# Refining an antibody Fv against 4-carboxymuconolactone decarboxylase

Target, bacterial 4-carboxymuconolactone decarboxylase (residues written without a prefix): MTVKQTAGRDNLGKLAPQFAALNDDVLFGEVWARESTLSLHDRSMITIACLMTSGDFPQLKAHFKMGKDHGISKDEAVEIVTHLAFYAGWPKAWSAMALIKEVYGE

Starting Fv (H: marks the heavy chain and L: the light, each numbered sequentially): VH: EVQLVESGGGLVKPGGSLKLSCTASGFKFKFYHMSWVRQTPEKRLEWVAFIRAAGSKTYYPDTVKGRFTISRDNAENTLYLQMSSLKSEDTAIYYCARGRVSVFDYWGLGTTLTVSS VL: DIQMTQSPSSLSASLGGRVTITCKASQDLHYDLAWYQHKPGKGPRLLIHYTNTLQPGIPSRFSGSGSGRDYSFSISNLEPEDVATYYCLQNDKNYSFGAGTKLELK

Folding the sequences together gives this model.
């Protein structure tokens, strides 16, 4: 286990080293670190909502995984998507439910 | 101005225990990850513990894992290092260090631990 | 663990001169390399992080460069206050310091 998020570096470190560093060190290392102001659980909920609404499904899958680690249950994830279906649209909600099945299981 | 003031160092026999403290001022302590880093008598620097800003997770190198515990009290702006099962190779100056951009941007003056018979 | 080889272990230089210190890592660091100045009786001072980004308040006569496994640190226009020991730090996978370089003035 390592101290910091490394997904940016692992995936983009050669191509885009500064982008990777901003992702790992600033976004996850500093913005997400302010847990006393907004919990990791709540940050994951709003990030999931944003990514579902924009249709960024690869990133949405990653954030369902992080949200699970931050205490979002399967029932909560299903409730989030069900609620957002009426604001973000039904096709996106169907796609998000498929990702919940992959991350949480049936 | 950022200030980090360590205390609690001293002389301890092998197998003993000691708790270090670090008082922080001049910044919002609760928003910063914190670490302990030590300098050995050979002048080598070694990271020994890391704690997230909220205290939610801690990390250690294998050399101290299971013997050292980092903790923090965000209400008192204080960082701690509980050390147990001390060995002669733990003799060092221990620095409190503030985390920023995944490195240590401010350090205290250090407090000295000597482990000897 | 990432091993850092710092050289030289000590060096002597004249006022107004230029010195270069190197660190070589056992694996790619993806620019995750910082430089510290340490004077007796004080805590280490961060000079440079992410290979070449100067900490606020650090004079531009300090510089860093490098990539992959090979990194360099230079001080130009040496001043008496630059007498110190200098350390590199890798922060790509946890933390490892170089062994240090003691700088003296002739």

All structures and outcomes here are computed predictions, untested by experiment.

## Design 1

The starting Fv is our first reference, the best design so far. We make H:F50→W, H:R52→G and H:Y59→L in CDR-H2, and H:R100→H in CDR-H3. Both original aromatics rest against V3, the tyrosine also against T2, while the arginines form salt bridges with E35 and E30, respectively.

Carrying these replacements, the modelled complex appears far less stable than the reference. No reliable pose emerges. Removing the partners of both glutamates is a plausible cause.

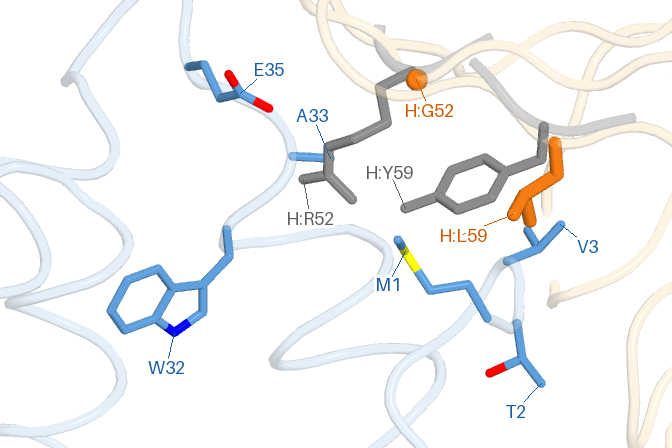
H:Y59→L and H:R52→G, overlaid on the reference pose near V3 and E35, with old side chains gray, new ones orange and target residues blue. In every panel, a dashed line is a polar contact in that particular model; some don't hold up in repeat predictions, and the text doesn't count them.

## Design 2

Next come H:K30→Y and H:F31→D in CDR-H1, L:Y31→M in CDR-L1 and L:N94→Q in CDR-L3. In that order, the old residues graze S36, lie against R34, cover P17 and hydrogen-bond to the V3 backbone.

The prediction is that this variant may well bind less tightly than the reference. Its placement is uncertain, so new contacts cannot be read. Lost ring packing on R34 may contribute.

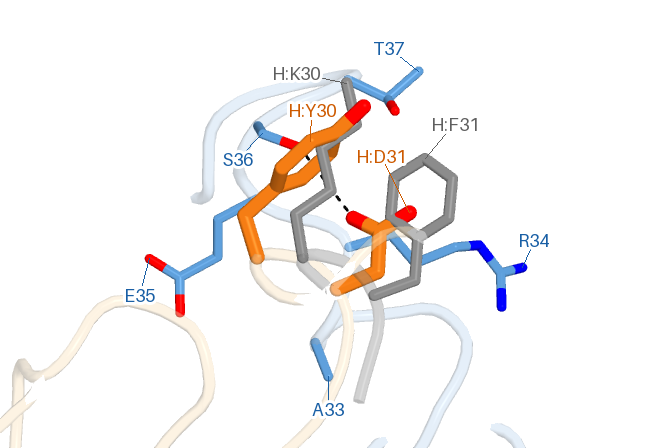
H:F31→D and H:K30→Y beside R34, E35 and S36.

## Design 3

H:F31→L and H:F50→E replace the rings on R34 and V3. In CDR-L3, L:D92→Y and L:K93→N replace residues that only brush the target, at K4 and R9 and at T2, respectively.

Predicted binding trails that of the reference. H:L31 and H:E50 keep their partners, and L:Y92 meets T6 and R9 and hydrogen-bonds to D10. However, the heavy chain loses its bonds to G29 and E30. A carboxylate against hydrophobic V3 may be part of the trouble.

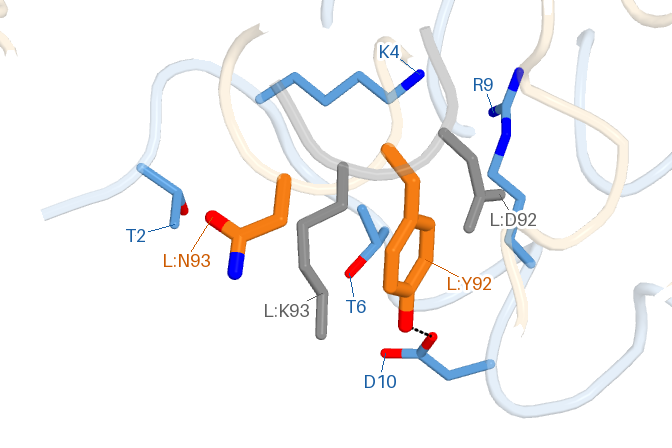
L:D92→Y and L:K93→N near T2, T6, R9 and D10.

## Design 4

H:S56→T and H:S102→N alter serines that hydrogen-bond to E35 and D25, respectively. L:D32→Y removes an aspartate that pairs with K4 and R9 but sits near like-charged D25. In CDR-L2, L:Y50→F trims a tyrosine that lies against P17 and A21 and bonds to the P17 backbone.

On this prediction, the replacements would leave binding about the same. Both heavy-chain hydrogen bonds survive, L:Y32 bonds to D25, and L:F50 keeps only the packing. L:D92 now pairs with R9, perhaps offsetting the lost salt bridges. The reference stands.

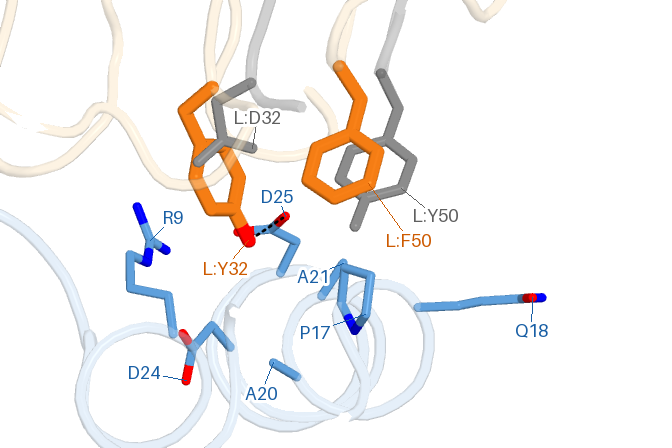
L:D32→Y and L:Y50→F among R9, P17, A21 and D25.

## Design 5

H:F31→N takes the ring away from R34, and L:D32→A removes the charge facing K4 and R9.

With this pair, the computed complex appears less stable than the reference. The Fv finds no dependable position, leaving the contacts unable to show which replacement is responsible.

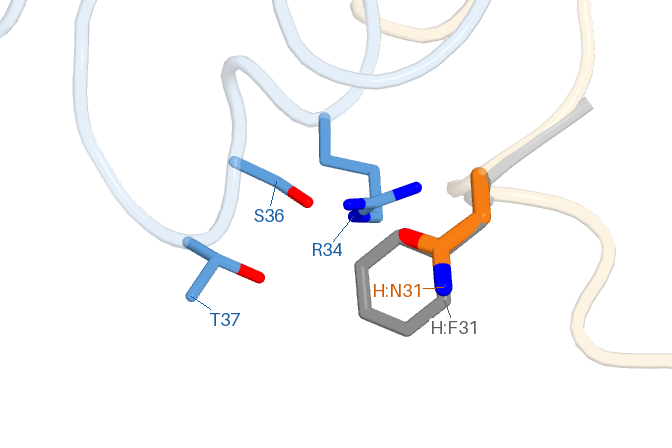
H:F31→N near R34, S36 and T37.

## Design 6

H:R52→S shortens the salt-bridge partner of E35, while L:Y95→L replaces a CDR-L3 ring resting on V3.

This variant may well bind far less tightly than the reference, according to the prediction. Its pose is unresolved. As in design 1, losing H:R52 is a suspect, since a small neutral residue cannot balance the glutamate's charge.

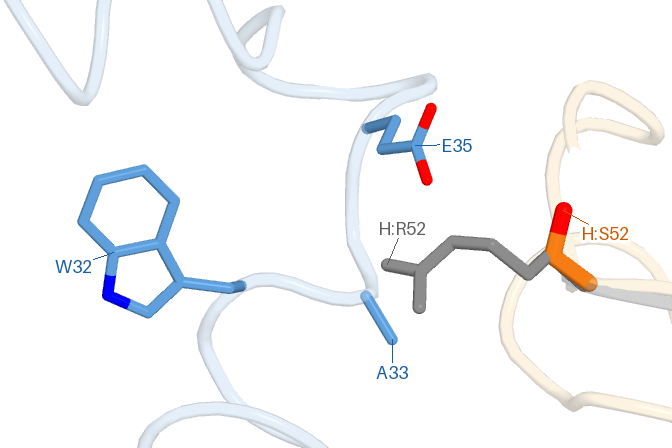
H:R52→S overlaid on the reference pose near W32, A33 and E35.

## Design 7

H:S102→M replaces the CDR-H3 serine bonded to D25, and L:Y31→R replaces the ring on P17.

Predicted binding surpasses that of the reference. H:M102 gives up the hydrogen bond but stretches across V3, K4 and D25, while L:R31 stays on P17. The flexible, nonpolar methionine probably fills space that serine leaves empty, although either replacement could supply the gain. Both enter the new reference.

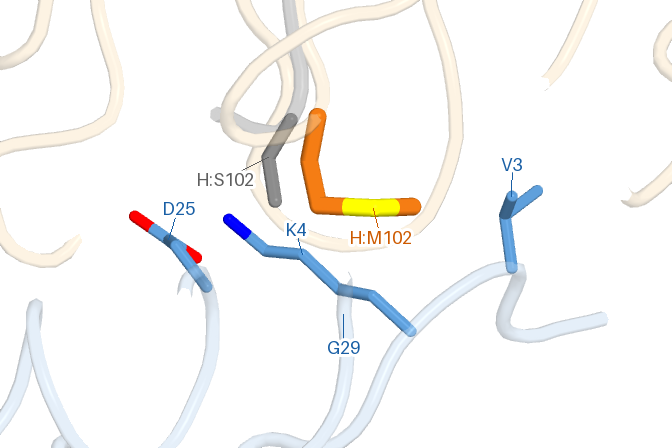
H:S102→M among V3, K4, D25 and G29.

## Design 8

H:A53→T enlarges a CDR-H2 residue that just reaches A33. L:D92→Y returns, at a position now skimming K4 and T6.

On this prediction, the pair would make binding stronger. H:T53 nestles against A33 and hydrogen-bonds to its backbone, and L:Y92 lies on T6 and bonds to D10. Turning marginal contacts into close, bonded ones likely helps. The same tyrosine appears in design 3, so its companions may explain the setback there. Both replacements are carried forward.

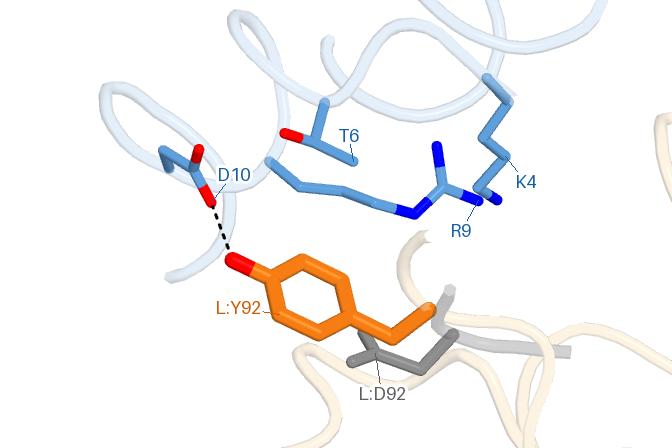
L:D92→Y near K4, T6, R9 and D10.

## Design 9

We combine H:F31→T, L:R31→G, L:D32→N and L:Y95→L. The outgoing residues contact, in order, R34, P17, the K4 and R9 pair, and V3.

Carrying these replacements, the modelled complex appears much less stable than the reference. Of the new residues, only L:N32 holds a steady contact, a hydrogen bond to K4. Backbone bonds at G29 and E30 also disappear. Shrinking several packing side chains at once probably leaves too little surface in contact.

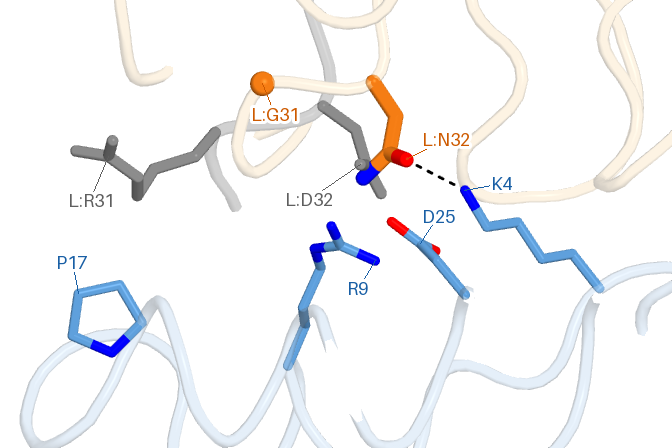
L:D32→N and L:R31→G near K4, R9, P17 and D25.

## Design 10

In CDR-H1, H:F31→N changes the residue on R34, and H:H33→G removes a histidine bonded to the G29 backbone.

The variant is predicted to bind far less tightly than the reference. H:N31 still touches R34, but H:G33 holds nothing steadily, and H:V101 loses its backbone bond to E30. The histidine may help seat both loops against this helix.

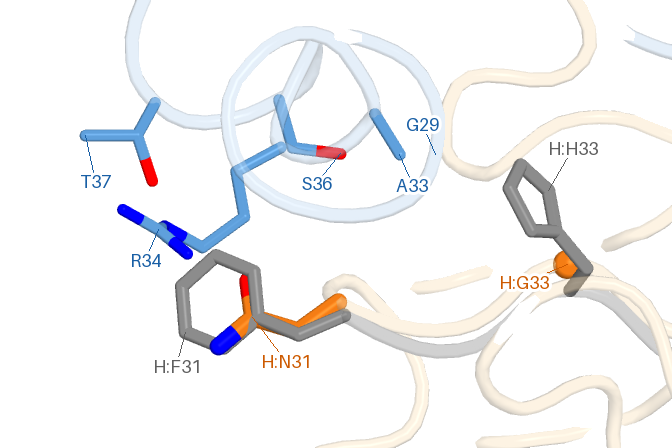
H:F31→N and H:H33→G near G29, A33 and R34.

## Design 11

H:F31→Q replaces the ring on R34, and H:M102→H the methionine now on K4 and G29. L:H30→V changes a CDR-L1 residue against R9, and L:N94→Y one that grazes M1 and V3.

Computed binding falls short of the reference. H:H102 keeps its partners, L:V30 adds G13, and L:Y94 spreads over M1, T2 and V3. Yet H:Q31 slips off R34, and the backbone bonds at G29 and E30 vanish. The added packing apparently cannot repay those losses.

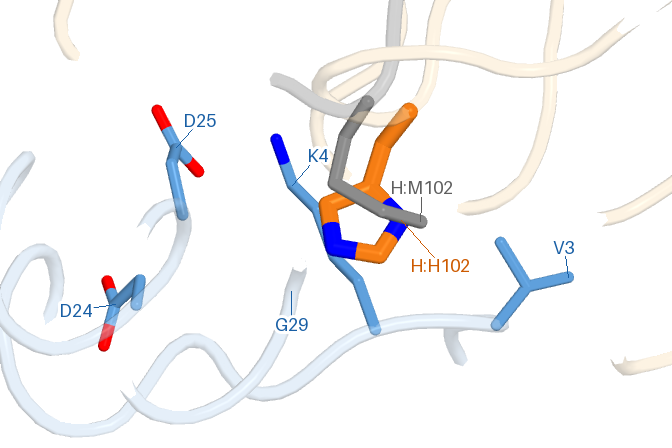
H:M102→H near K4, D25 and G29.

## Design 12

H:F50→L, H:R52→N and H:T53→S shrink the CDR-H2 residues on V3, E35 and A33, respectively. L:N91→T alters a CDR-L3 residue whose backbone bonds to K4.

On this prediction, the set would make binding weaker. H:L50 still meets V3, and H:S53 and L:T91 keep their hydrogen bonds, but H:N52 hardly reaches E35. The missing salt bridge is the likeliest cause, consistent with designs 1 and 6.

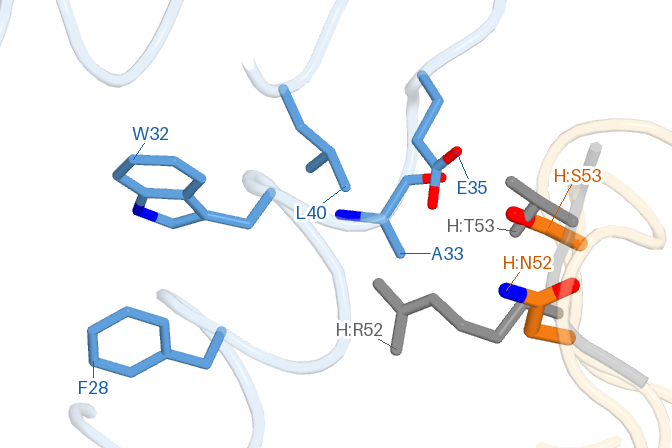
H:R52→N and H:T53→S near W32, A33 and E35.

## Design 13

L:Y50→S removes a ring lying against R9, P17 and A21 and bonded to the P17 backbone. L:Y92→V removes the one that covers T6 and bonds to D10.

With both replacements, the predicted complex appears far less stable than the reference. L:S50 has no lasting contact, and L:V92 only skims the target. Since phenylalanine at L:50 is tolerated in design 4, the ring probably matters more there than the hydroxyl.

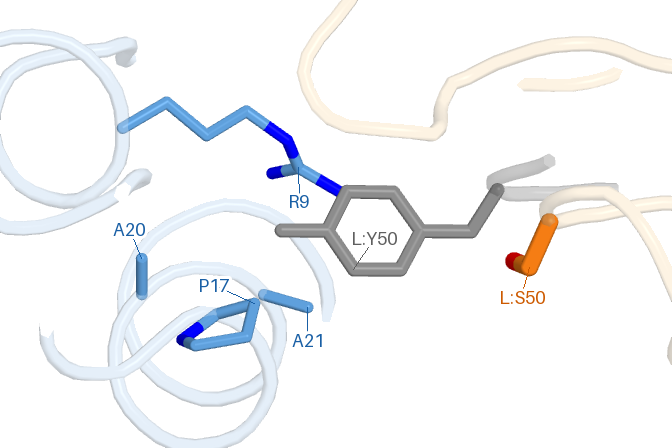
L:Y50→S near R9, P17 and A21.

## Design 14

H:Y59→F drops the hydroxyl from a ring on V3. L:D32→E lengthens the acid that pairs with K4 and R9 near D25.

The prediction suggests that this variant may well bind much less tightly than the reference. H:F59 touches M1, T2 and V3, and L:E32 keeps the salt bridges, so these contacts do not explain the drop. However, L:R31 and L:Y50 both lose their packing on P17. A longer acid, still facing D25, may push the light chain out of position.

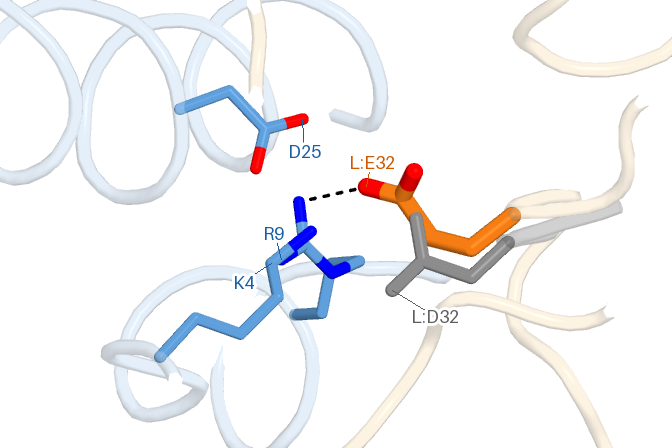
L:D32→E among K4, R9 and D25.

## Design 15

H:Y59→K replaces the ring on V3. L:K93→H replaces a lysine that lies along T2 and T6 and bonds to V3, backbone to backbone.

Predicted binding lags behind the reference. H:K59 touches M1 and V3, while L:H93 retains only T2. Losing the T6 contact and the backbone pairing may loosen the hold on the target's N-terminus.

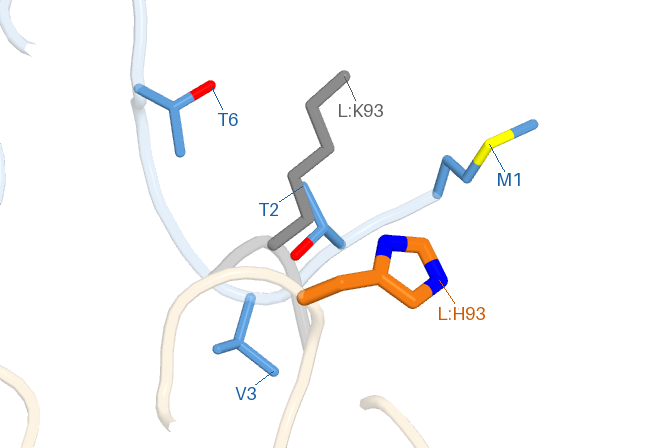
L:K93→H beside T2, V3 and T6.

## Design 16

H:V101→F enlarges a CDR-H3 residue whose backbone bonds to E30. L:H30→Y changes a neighbor of R9, L:D32→A removes the acid near K4, R9 and D25, and L:K93→R replaces the lysine along T2, V3 and T6.

On this prediction, the set would make binding stronger. H:F101 keeps the backbone bond and packs against V26 and E30. L:Y30 spans R9, G13 and K14, with a backbone bond to R9. L:R93 preserves the V3 pairing and adds a salt bridge to D10.

L:A32 still touches R9, trading its salt bridges for likely relief from repulsion by D25. Its presence in design 5 cautions against crediting it alone. All four replacements join the reference.

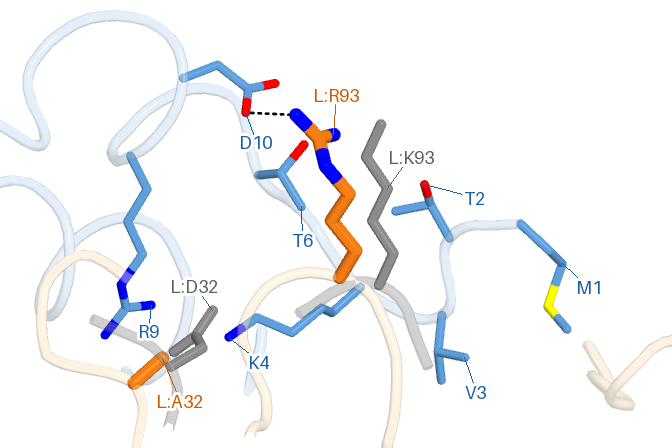
L:K93→R and L:D32→A near V3, K4, T6, R9 and D10.

## Design 17

H:F31→E replaces the ring on R34, and H:R100→W the arginine paired with E30.

Carrying this pair, the modelled complex appears less stable than the reference. H:E31 makes no steady contact despite the nearby opposite charge, and H:W100 merely brushes E30. Losing both the packing and the salt bridge probably accounts for the decline.

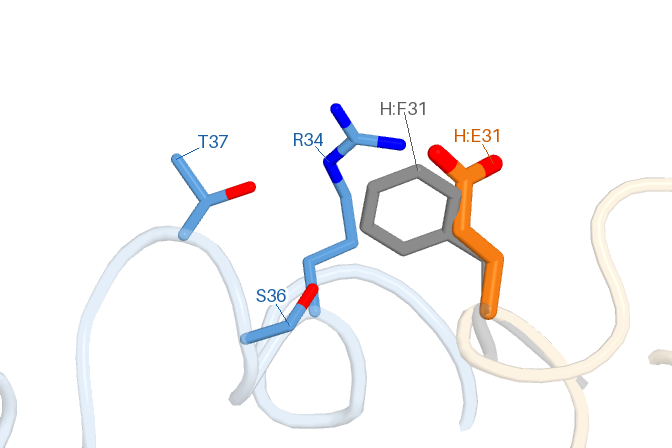
H:F31→E near R34, S36 and T37.

## What this target wants

Design 16 is the best overall, with a confidently modelled interface and far better predicted binding than the start. It combines the replacements from designs 7, 8 and 16.

Final sequence: VH: EVQLVESGGGLVKPGGSLKLSCTASGFKFKFYHMSWVRQTPEKRLEWVAFIRTAGSKTYYPDTVKGRFTISRDNAENTLYLQMSSLKSEDTAIYYCARGRFMVFDYWGLGTTLTVSS VL: DIQMTQSPSSLSASLGGRVTITCKASQDLYRALAWYQHKPGKGPRLLIHYTNTLQPGIPSRFSGSGSGRDYSFSISNLEPEDVATYYCLQNYRNYSFGAGTKLELK

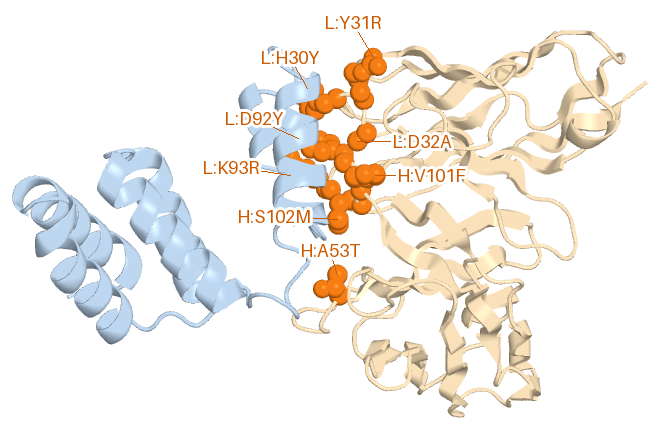
The final complex, with the target pale blue, the binder pale orange and side chains that differ from the start as orange spheres.

On the heavy chain, the predictions favor arginines at H:52 and H:100 for E35 and E30, histidine at H:33 for the G29 backbone, and phenylalanine at H:31 against R34. They also favor bulky nonpolar residues at H:101 and H:102, covering V26, K4 and G29, and a small hydroxyl side chain at H:53 for the A33 backbone.

On the light chain, they favor aromatics at L:30, L:50 and L:92, along the surface from R9 to A21. A long, positive side chain at L:93 suits T6 and D10, and L:32 can do without its charge. H:W47, H:Y59 and L:Y95 supply rings around V3.

The predictions argue against removing the heavy-chain salt bridges, shrinking the contact rings or placing a longer acid beside D25. Every design that replaces H:F31 fares worse, even with an acid offered to R34. Because replacements always come in groups, these preferences remain inferences about individual positions.